The target is the acyl carrier protein from Pseudomonadota.

Its sequence is: MTNEEQSRTDIRRFVLEDLLLNDAASMPKDDESFLDTGTIDSTGVLEIVMFLEQSYKFKVLDRELVPENLDSIDRLVDFVKRKTHAA

Our starting nanobody, numbered straight along the chain, is: QVQLVESGGGSVQAGGSLRLSCAASGRTSSLAGTAWFRQAPGKERENVAVIYFWLGLTYYAESVKGRFTISRDNAKNTVYLQMNSLKPEDTAVYYCAAFDSDGPGDSDWGDPDYWGQGTQVTVSS

In silico complex, binder last:
């Protein structure tokens, strides 16, 4: 399993179990916007940020709090890839 | 590439209110947030409030919490600082600053990409 596949699995698990409390019917597709679908709100996005910081040992900068980095599972996976390869 | 213009400063008696405005122009679509800083004579510049545009989150320095409110008018690319219950200790030059999502800095709000020229706020006892 690639690092990207592992981070996608980890992120999907956190979203489903910790934010959606195992309500699989509410789980967004990997390319769907968290805020546009309304399944995950801004508080939930911040919980994802804290999870990423703890799991992958990087800091999310204030200027990185933008939808291009954080507003879907796909974007989170790409963001983790950039942060961990740029170090 | 982004220009920030503050307005709304002035003189007021203690207990009064002022509203500062920060109008952004230029290539503003990549901005992730706007902050207010202030610098009193002989002191270091300090962060007062931040608003993050996408998530709508706000931060306030402890010295102003409960008295100041940062907000944004999305339609006008303008950020406001509502300052209530003003104290002589709030006397300072207030600066608007902004964070570009593509900016080169590696620090949080302590290294903004763009700065305004500042507006004076004076609170008399």
């Amino acid at each position: 399993m690639t690092n990207e596949e592992q981070s996608r699995t980890d992120i999907r698990r956190f979203v489903l179990e910790d934010l959606l409390l195992n309500d699989a019917a509410s789980m967004p597709k990997d390319d769907e916007s968290f805020l546009d679908t309304g399944t995950i709100d801004s508080t939930g996005v911040l919980e994802i940020v804290m999870f990423l910081e703890q799991s992958y040992k990087f800091k999310v900068l204030d200027r990185e709090l933008v939808p291009e980095n954080l507003d879907s599972i796909d974007r989170l996976v790409d963001f983790v890839k950039r942060k961990t390869h740029a170090a | 590439q982004v220009q920030l213009v503050e307005s709304g400063g002035g003189s007021v008696q203690a207990g009064g209110s002022l509203r500062l405005s920060c109008a952004a122009s230029g290539r503003t679509s990549s901005l992730a947030g706007t902050a207010w800083f202030r610098q009193a004579p002989g002191k270091e510049r300090e962060n007062v409030a931040v608003i993050y545009f996408w998530l709508g989150l706000t931060y306030y320095a402890e010295s102003v919490k409960g008295r100041f409110t940062i907000s944004r008018d999305n339609a006008k690319n303008t950020v406001y600082l509502q300052m209530n219950s003003l104290k002589p200790e709030d006397t300072a030059v207030y600066y608007c600053a902004a964070f570009d999502s593509d900016g080169p800095g590696d620090s949080d709000w302590g290294d903004p990409d763009y700065w305004g020229q500042g507006t004076q706020v004076t609170v008399s006892s």

Every structure and every change in binding here comes from a computer prediction, and none has been measured.

We begin with W54M, D100L and D108V, a mutant that scores far below the starting design. In the binder's CDR2, W54 lies against a largely hydrophobic target patch of L35, V45, L65, V66, P67, L70 and D71. In CDR3, D100 grazes target R63, and D108 sits against the similarly charged target D62. The mutant cannot be placed reliably on the target. Losing the broad tryptophan ring is a plausible cause, though the mutations come together.

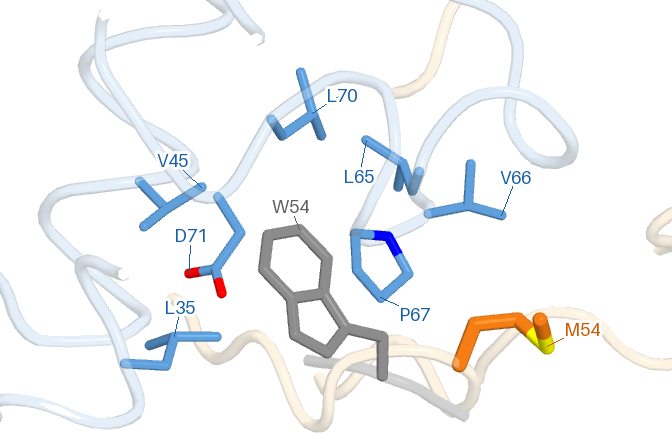
W54M near target L35, V45, V66 and L70, with the old side chain gray, the new one orange and target residues blue. The close-ups each come from a single predicted structure, whose polar contacts are dashed; the text follows the consensus of the predictions, so the two can differ.

Next is Y52K alone, which also scores far below the start. This CDR2 tyrosine rests on target D62 and hydrogen-bonds to it. Lysine might seem a natural partner for an aspartate, yet no dependable complex emerges. Presumably a flexible, charged chain cannot replace the ring's packing.

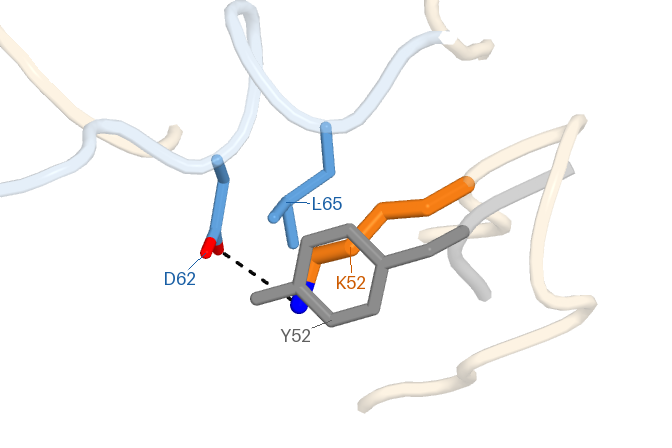
Y52K beside target D62 and L65.

With W54K and D108N, the score falls far below the start. Asparagine removes a negative charge next to target D62, but lysine brings a charge to the greasy patch that tryptophan covered. The binding mode becomes uncertain, and we can suspect the lysine without proving it.

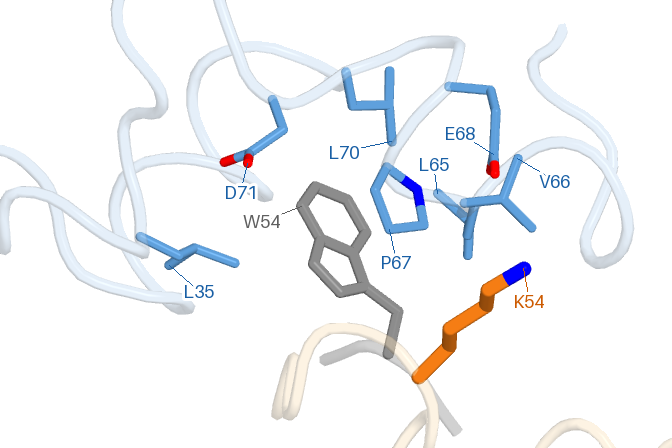
W54K among target L35, V66, P67 and L70.

Now take D100I. It scores above the start and becomes the working design. Isoleucine only brushes target R63, just as aspartate did, so its own contacts don't explain the gain. Elsewhere, binder Y52 picks up target R63, binder L55 trades target V45 for L65, and binder L57 leaves target L46. The hydrogen bond to target D62 passes from binder Y52 to Y59. Perhaps the mutation changes how CDR3 settles.

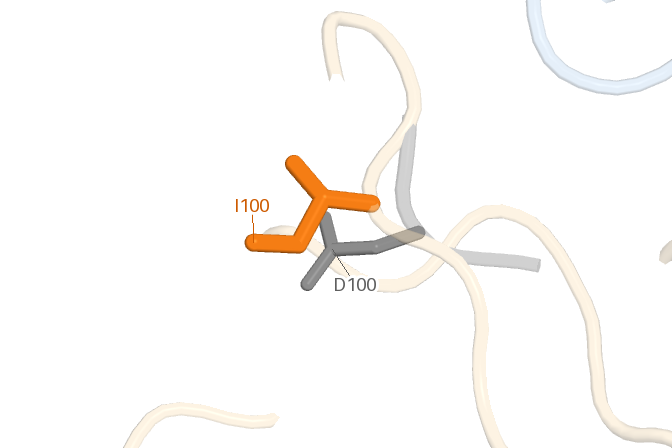
D100I, with no target residue near enough to draw.

Combining G33N, W54F and L55Y gives a score far below the working design. Binder G33, in CDR1, has no lasting target contact, while L55 nestles against target S42, L46 and L65. The mutant has no trustworthy placement. A smaller ring at 54 beside a larger one at 55 may spoil the fit, but we cannot clear the asparagine either.

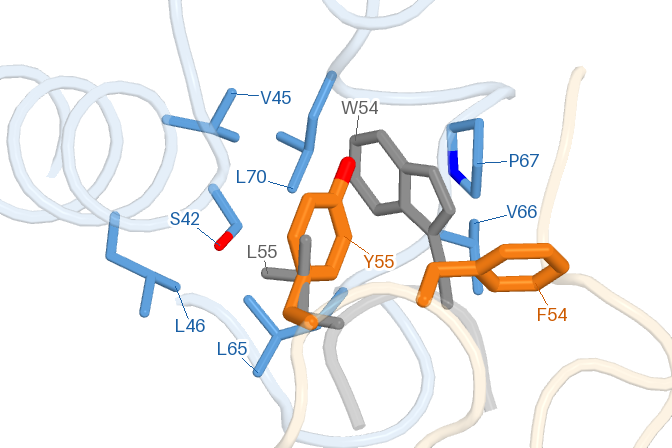
W54F and L55Y facing target S42, V45, L46, V66 and L70.

What about D108Y? It scores far below the working design. Despite their like charges, binder D108 was hydrogen-bonding to the backbone of target D62. Tyrosine still leans on D62 but loses that bond. Binder Y59 lets go of D62 too, while Y52 regains its bond there and leaves target R63. The bulky ring probably disturbs this corner more than removing the charge helps.

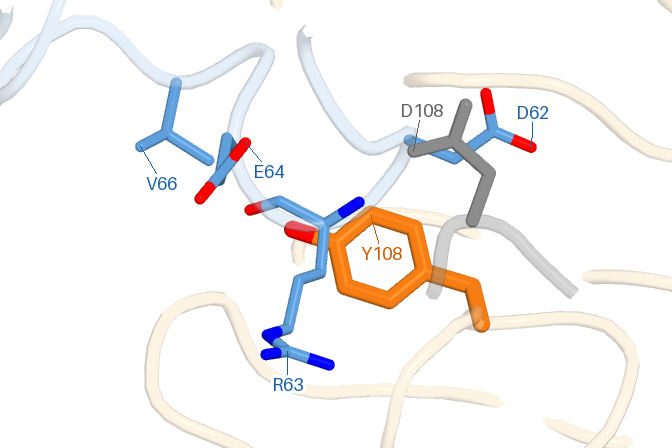
D108Y near target D62 and R63, with the old binder overlaid on the new pose.

The pair L55W and L57T lands far below the working design. In CDR2, L55 fits against target S42, L46 and L65, and L57 only skims target D62 and L65. With both replaced, the docking is unresolved. Tryptophan may be too big for the leucine's place, although threonine could contribute.

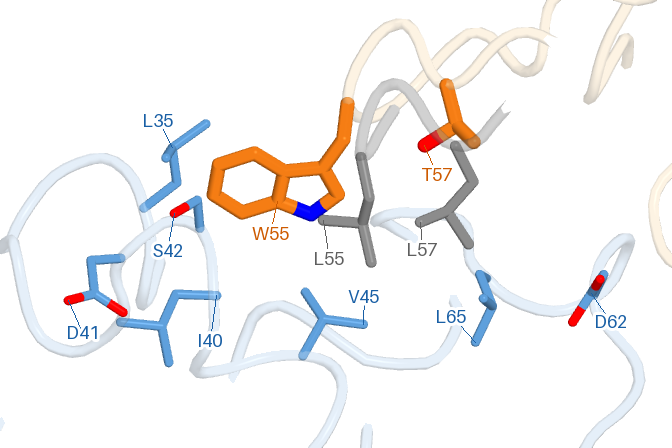
L55W and L57T near target S42, V45, D62 and L65.

Back in CDR3, S101G with D106H scores below the working design. Serine sat against target V66, whereas glycine hardly reaches V66 or R63. Aspartate grazed target L61, and histidine keeps no consistent contact. The binder shifts, and its A32 and Y52 leave target R63 while its L55 leaves target L65. New contacts, including a hydrogen bond from binder D111 to target R63, apparently don't compensate.

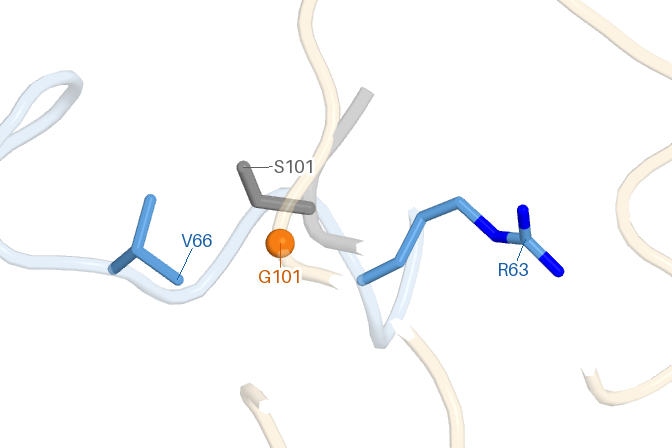
S101G beside target R63 and V66.

Our next mutant, L55S with G105Q, scores far below the working design. Serine strips hydrophobic bulk from the spot facing target L46 and L65. Glutamine adds a side chain where the CDR3 glycine passes lightly by target L61 and R63. Either could explain why no convincing complex forms.

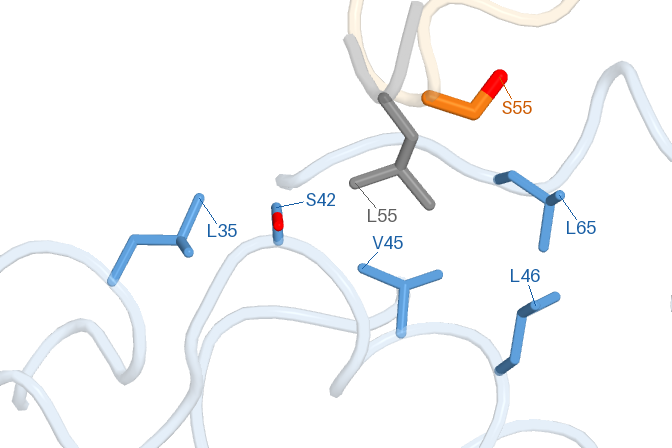
L55S facing target S42, V45, L46 and L65.

S107I, on its own, scores far below the working design. This CDR3 serine makes only glancing contact with target L61 and R63, yet with isoleucine the binder finds no reliable position. That slight contact explains little, though a branched side chain might crowd the loop.

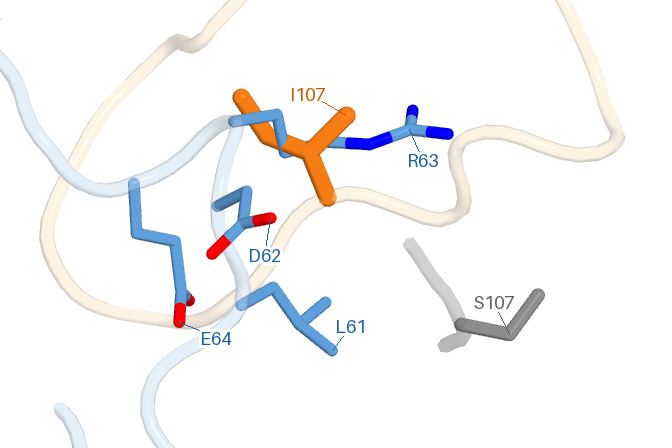
S107I near target L61, D62 and R63, with the mutant overlaid on the earlier pose.

Then comes L57R, which scores below the working design. Where leucine skimmed target D62 and L65, arginine makes a salt bridge to D62 and lies against L65. Meanwhile binder L55 loses its hold on L65. An exposed salt bridge competes with water, and may be worth less than the packing it displaces.

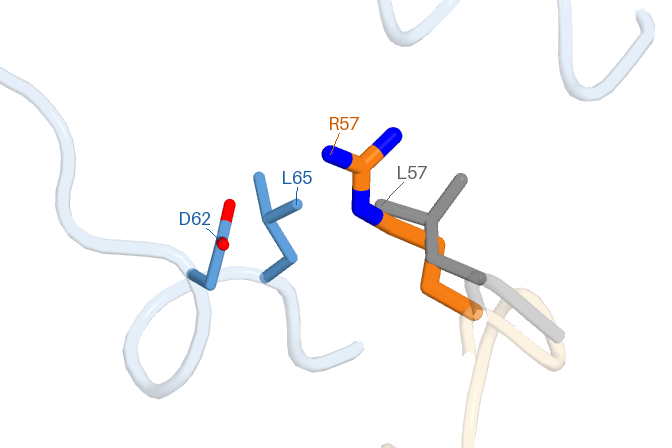
L57R beside target D62 and L65.

For W54V, the score is far below the working design. Here the tryptophan changes alone, and the complex can no longer be modelled with confidence. Valine is hydrophobic but probably much too small to span the target patch from L35 to L70. Methionine, lysine and phenylalanine, each tried in company, are consistent with a need for the whole ring system.

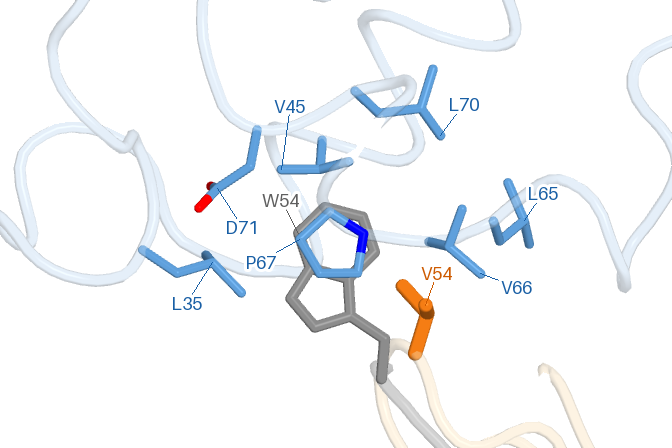
W54V facing target L35, V45, V66 and L70, with the mutant overlaid on the earlier pose.

Now we pair F99L with D108G. This mutant scores above the working design and takes its place. In CDR3, phenylalanine only brushed target R63, while leucine settles against target D62. Glycine gives up the aspartate's hydrogen bond, but removes the like charge beside D62 without adding tyrosine's bulk. Binder Y52 leaves target R63, regains its bond to D62 and reaches L65, while binder L55 swaps target L46 and L65 for V45. Both better packing and less repulsion may help, and we cannot divide the credit.

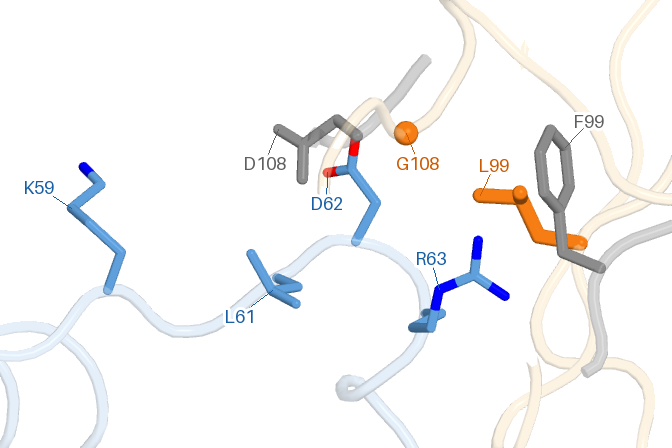
D108G and F99L near target L61, D62 and R63.

Y52F, S101R and G108R together score far below the new working design. Phenylalanine lacks the hydroxyl that bonds to target D62, and long arginines replace small residues beside target V66 and D62. No clear binding mode survives. Crowding is a reasonable guess, particularly as D100I gained ground while losing the Y52 bond.

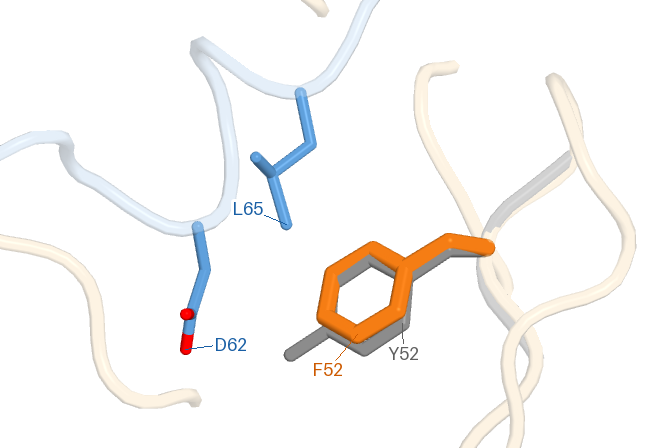
Y52F beside target D62 and L65.

With F53L, P104D and W109F, the mutant scores above the working design, and we carry all three forward. Binder position 53, in CDR2, makes no lasting target contact either way. In CDR3, 104 keeps its backbone hydrogen bond to target R63, and 109 still just grazes target D62. Aspartate could suit the nearby positive arginine, but the unchanged contacts neither explain the gain nor single out a mutation.

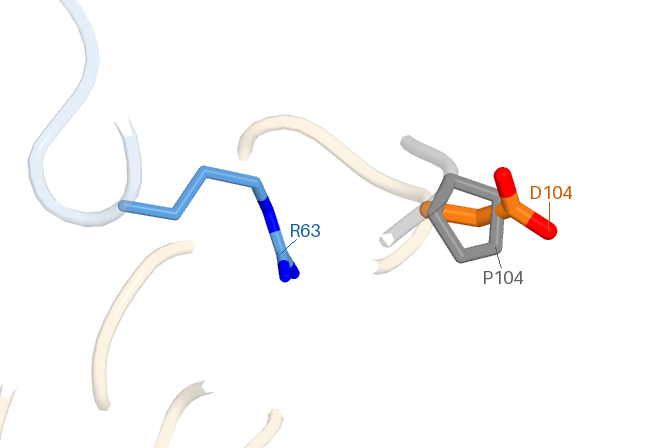
P104D beside target R63.

The combination Y52V, W54K and G105I comes in far below the working design. It removes the binder's ring on target D62 and L65 and its ring on the hydrophobic patch. It also puts a branched residue where glycine's backbone bonds to target R63. The placement becomes unreliable, and any of these could be responsible.

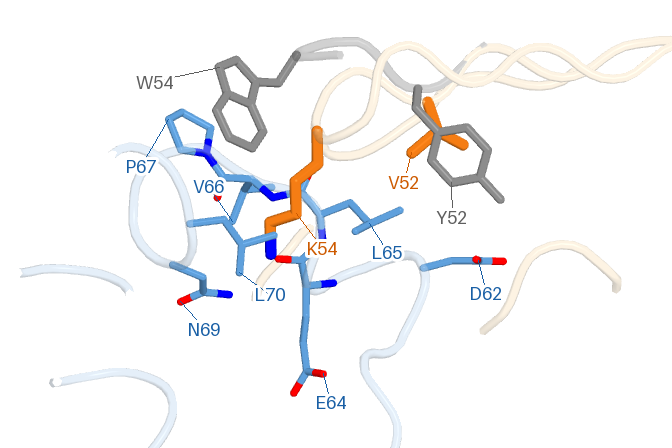
W54K and Y52V near target D62, L65, V66 and L70, with the mutant overlaid on the earlier pose.

L99R scores far below the working design. Leucine rests against both target D62 and R63. Arginine makes a salt bridge with D62, but brings its positive charge close to R63. Binder D113 loses its salt bridge to R63 and binder I100 its backbone bond there, although G103 gains one. Binder Y52 also leaves target L65. A neutral residue seems better suited to sitting beside opposite charges.

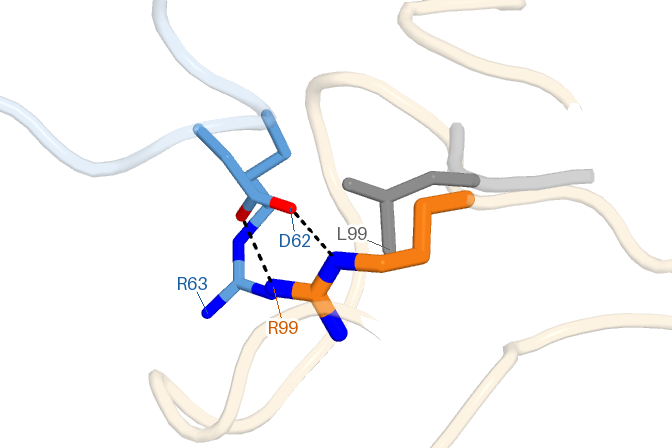
L99R beside target D62 and R63.

So the best design carries F53L, F99L, D100I, P104D, D108G and W109F. It scores far above the start, and its interface is predicted with confidence.

Its sequence is: QVQLVESGGGSVQAGGSLRLSCAASGRTSSLAGTAWFRQAPGKERENVAVIYLWLGLTYYAESVKGRFTISRDNAKNTVYLQMNSLKPEDTAVYYCAALISDGDGDSGFGDPDYWGQGTQVTVSS

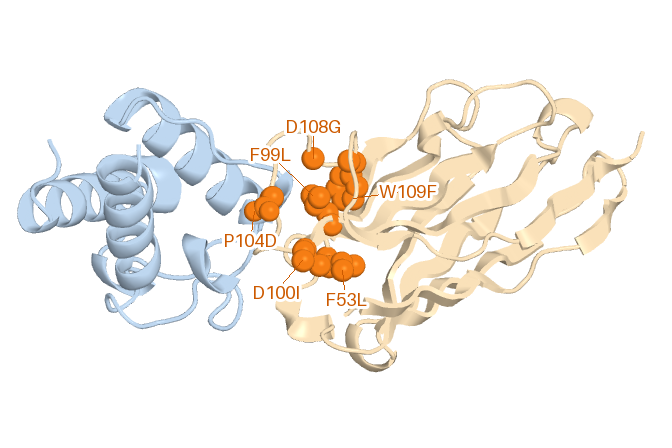
The final complex, with the target pale blue, the binder pale orange and the side chains that differ from the start as orange spheres.

What does this target want from a binder? The predictions favor tryptophan at binder position 54, spread across target L35, V45, V66, P67 and L70. Around it, they favor tyrosine at 52 against target D62 and L65, leucines at 55 and 57 against target V45 and L46, and a small serine at 101 against target V66.

At target D62 and R63, they favor a neutral leucine at binder 99 and isoleucine over aspartate at 100. The binder holds R63 through backbone hydrogen bonds from 100, 104 and 105 and a salt bridge from D113, with small residues at 105, 107 and 108.

They argue against shrinking W54, adding bulk at 107 or 108, and chasing target D62 with a positive charge. Tried alone at binder 52, 57 and 99, such a charge lowers predicted binding each time, even when the salt bridge forms.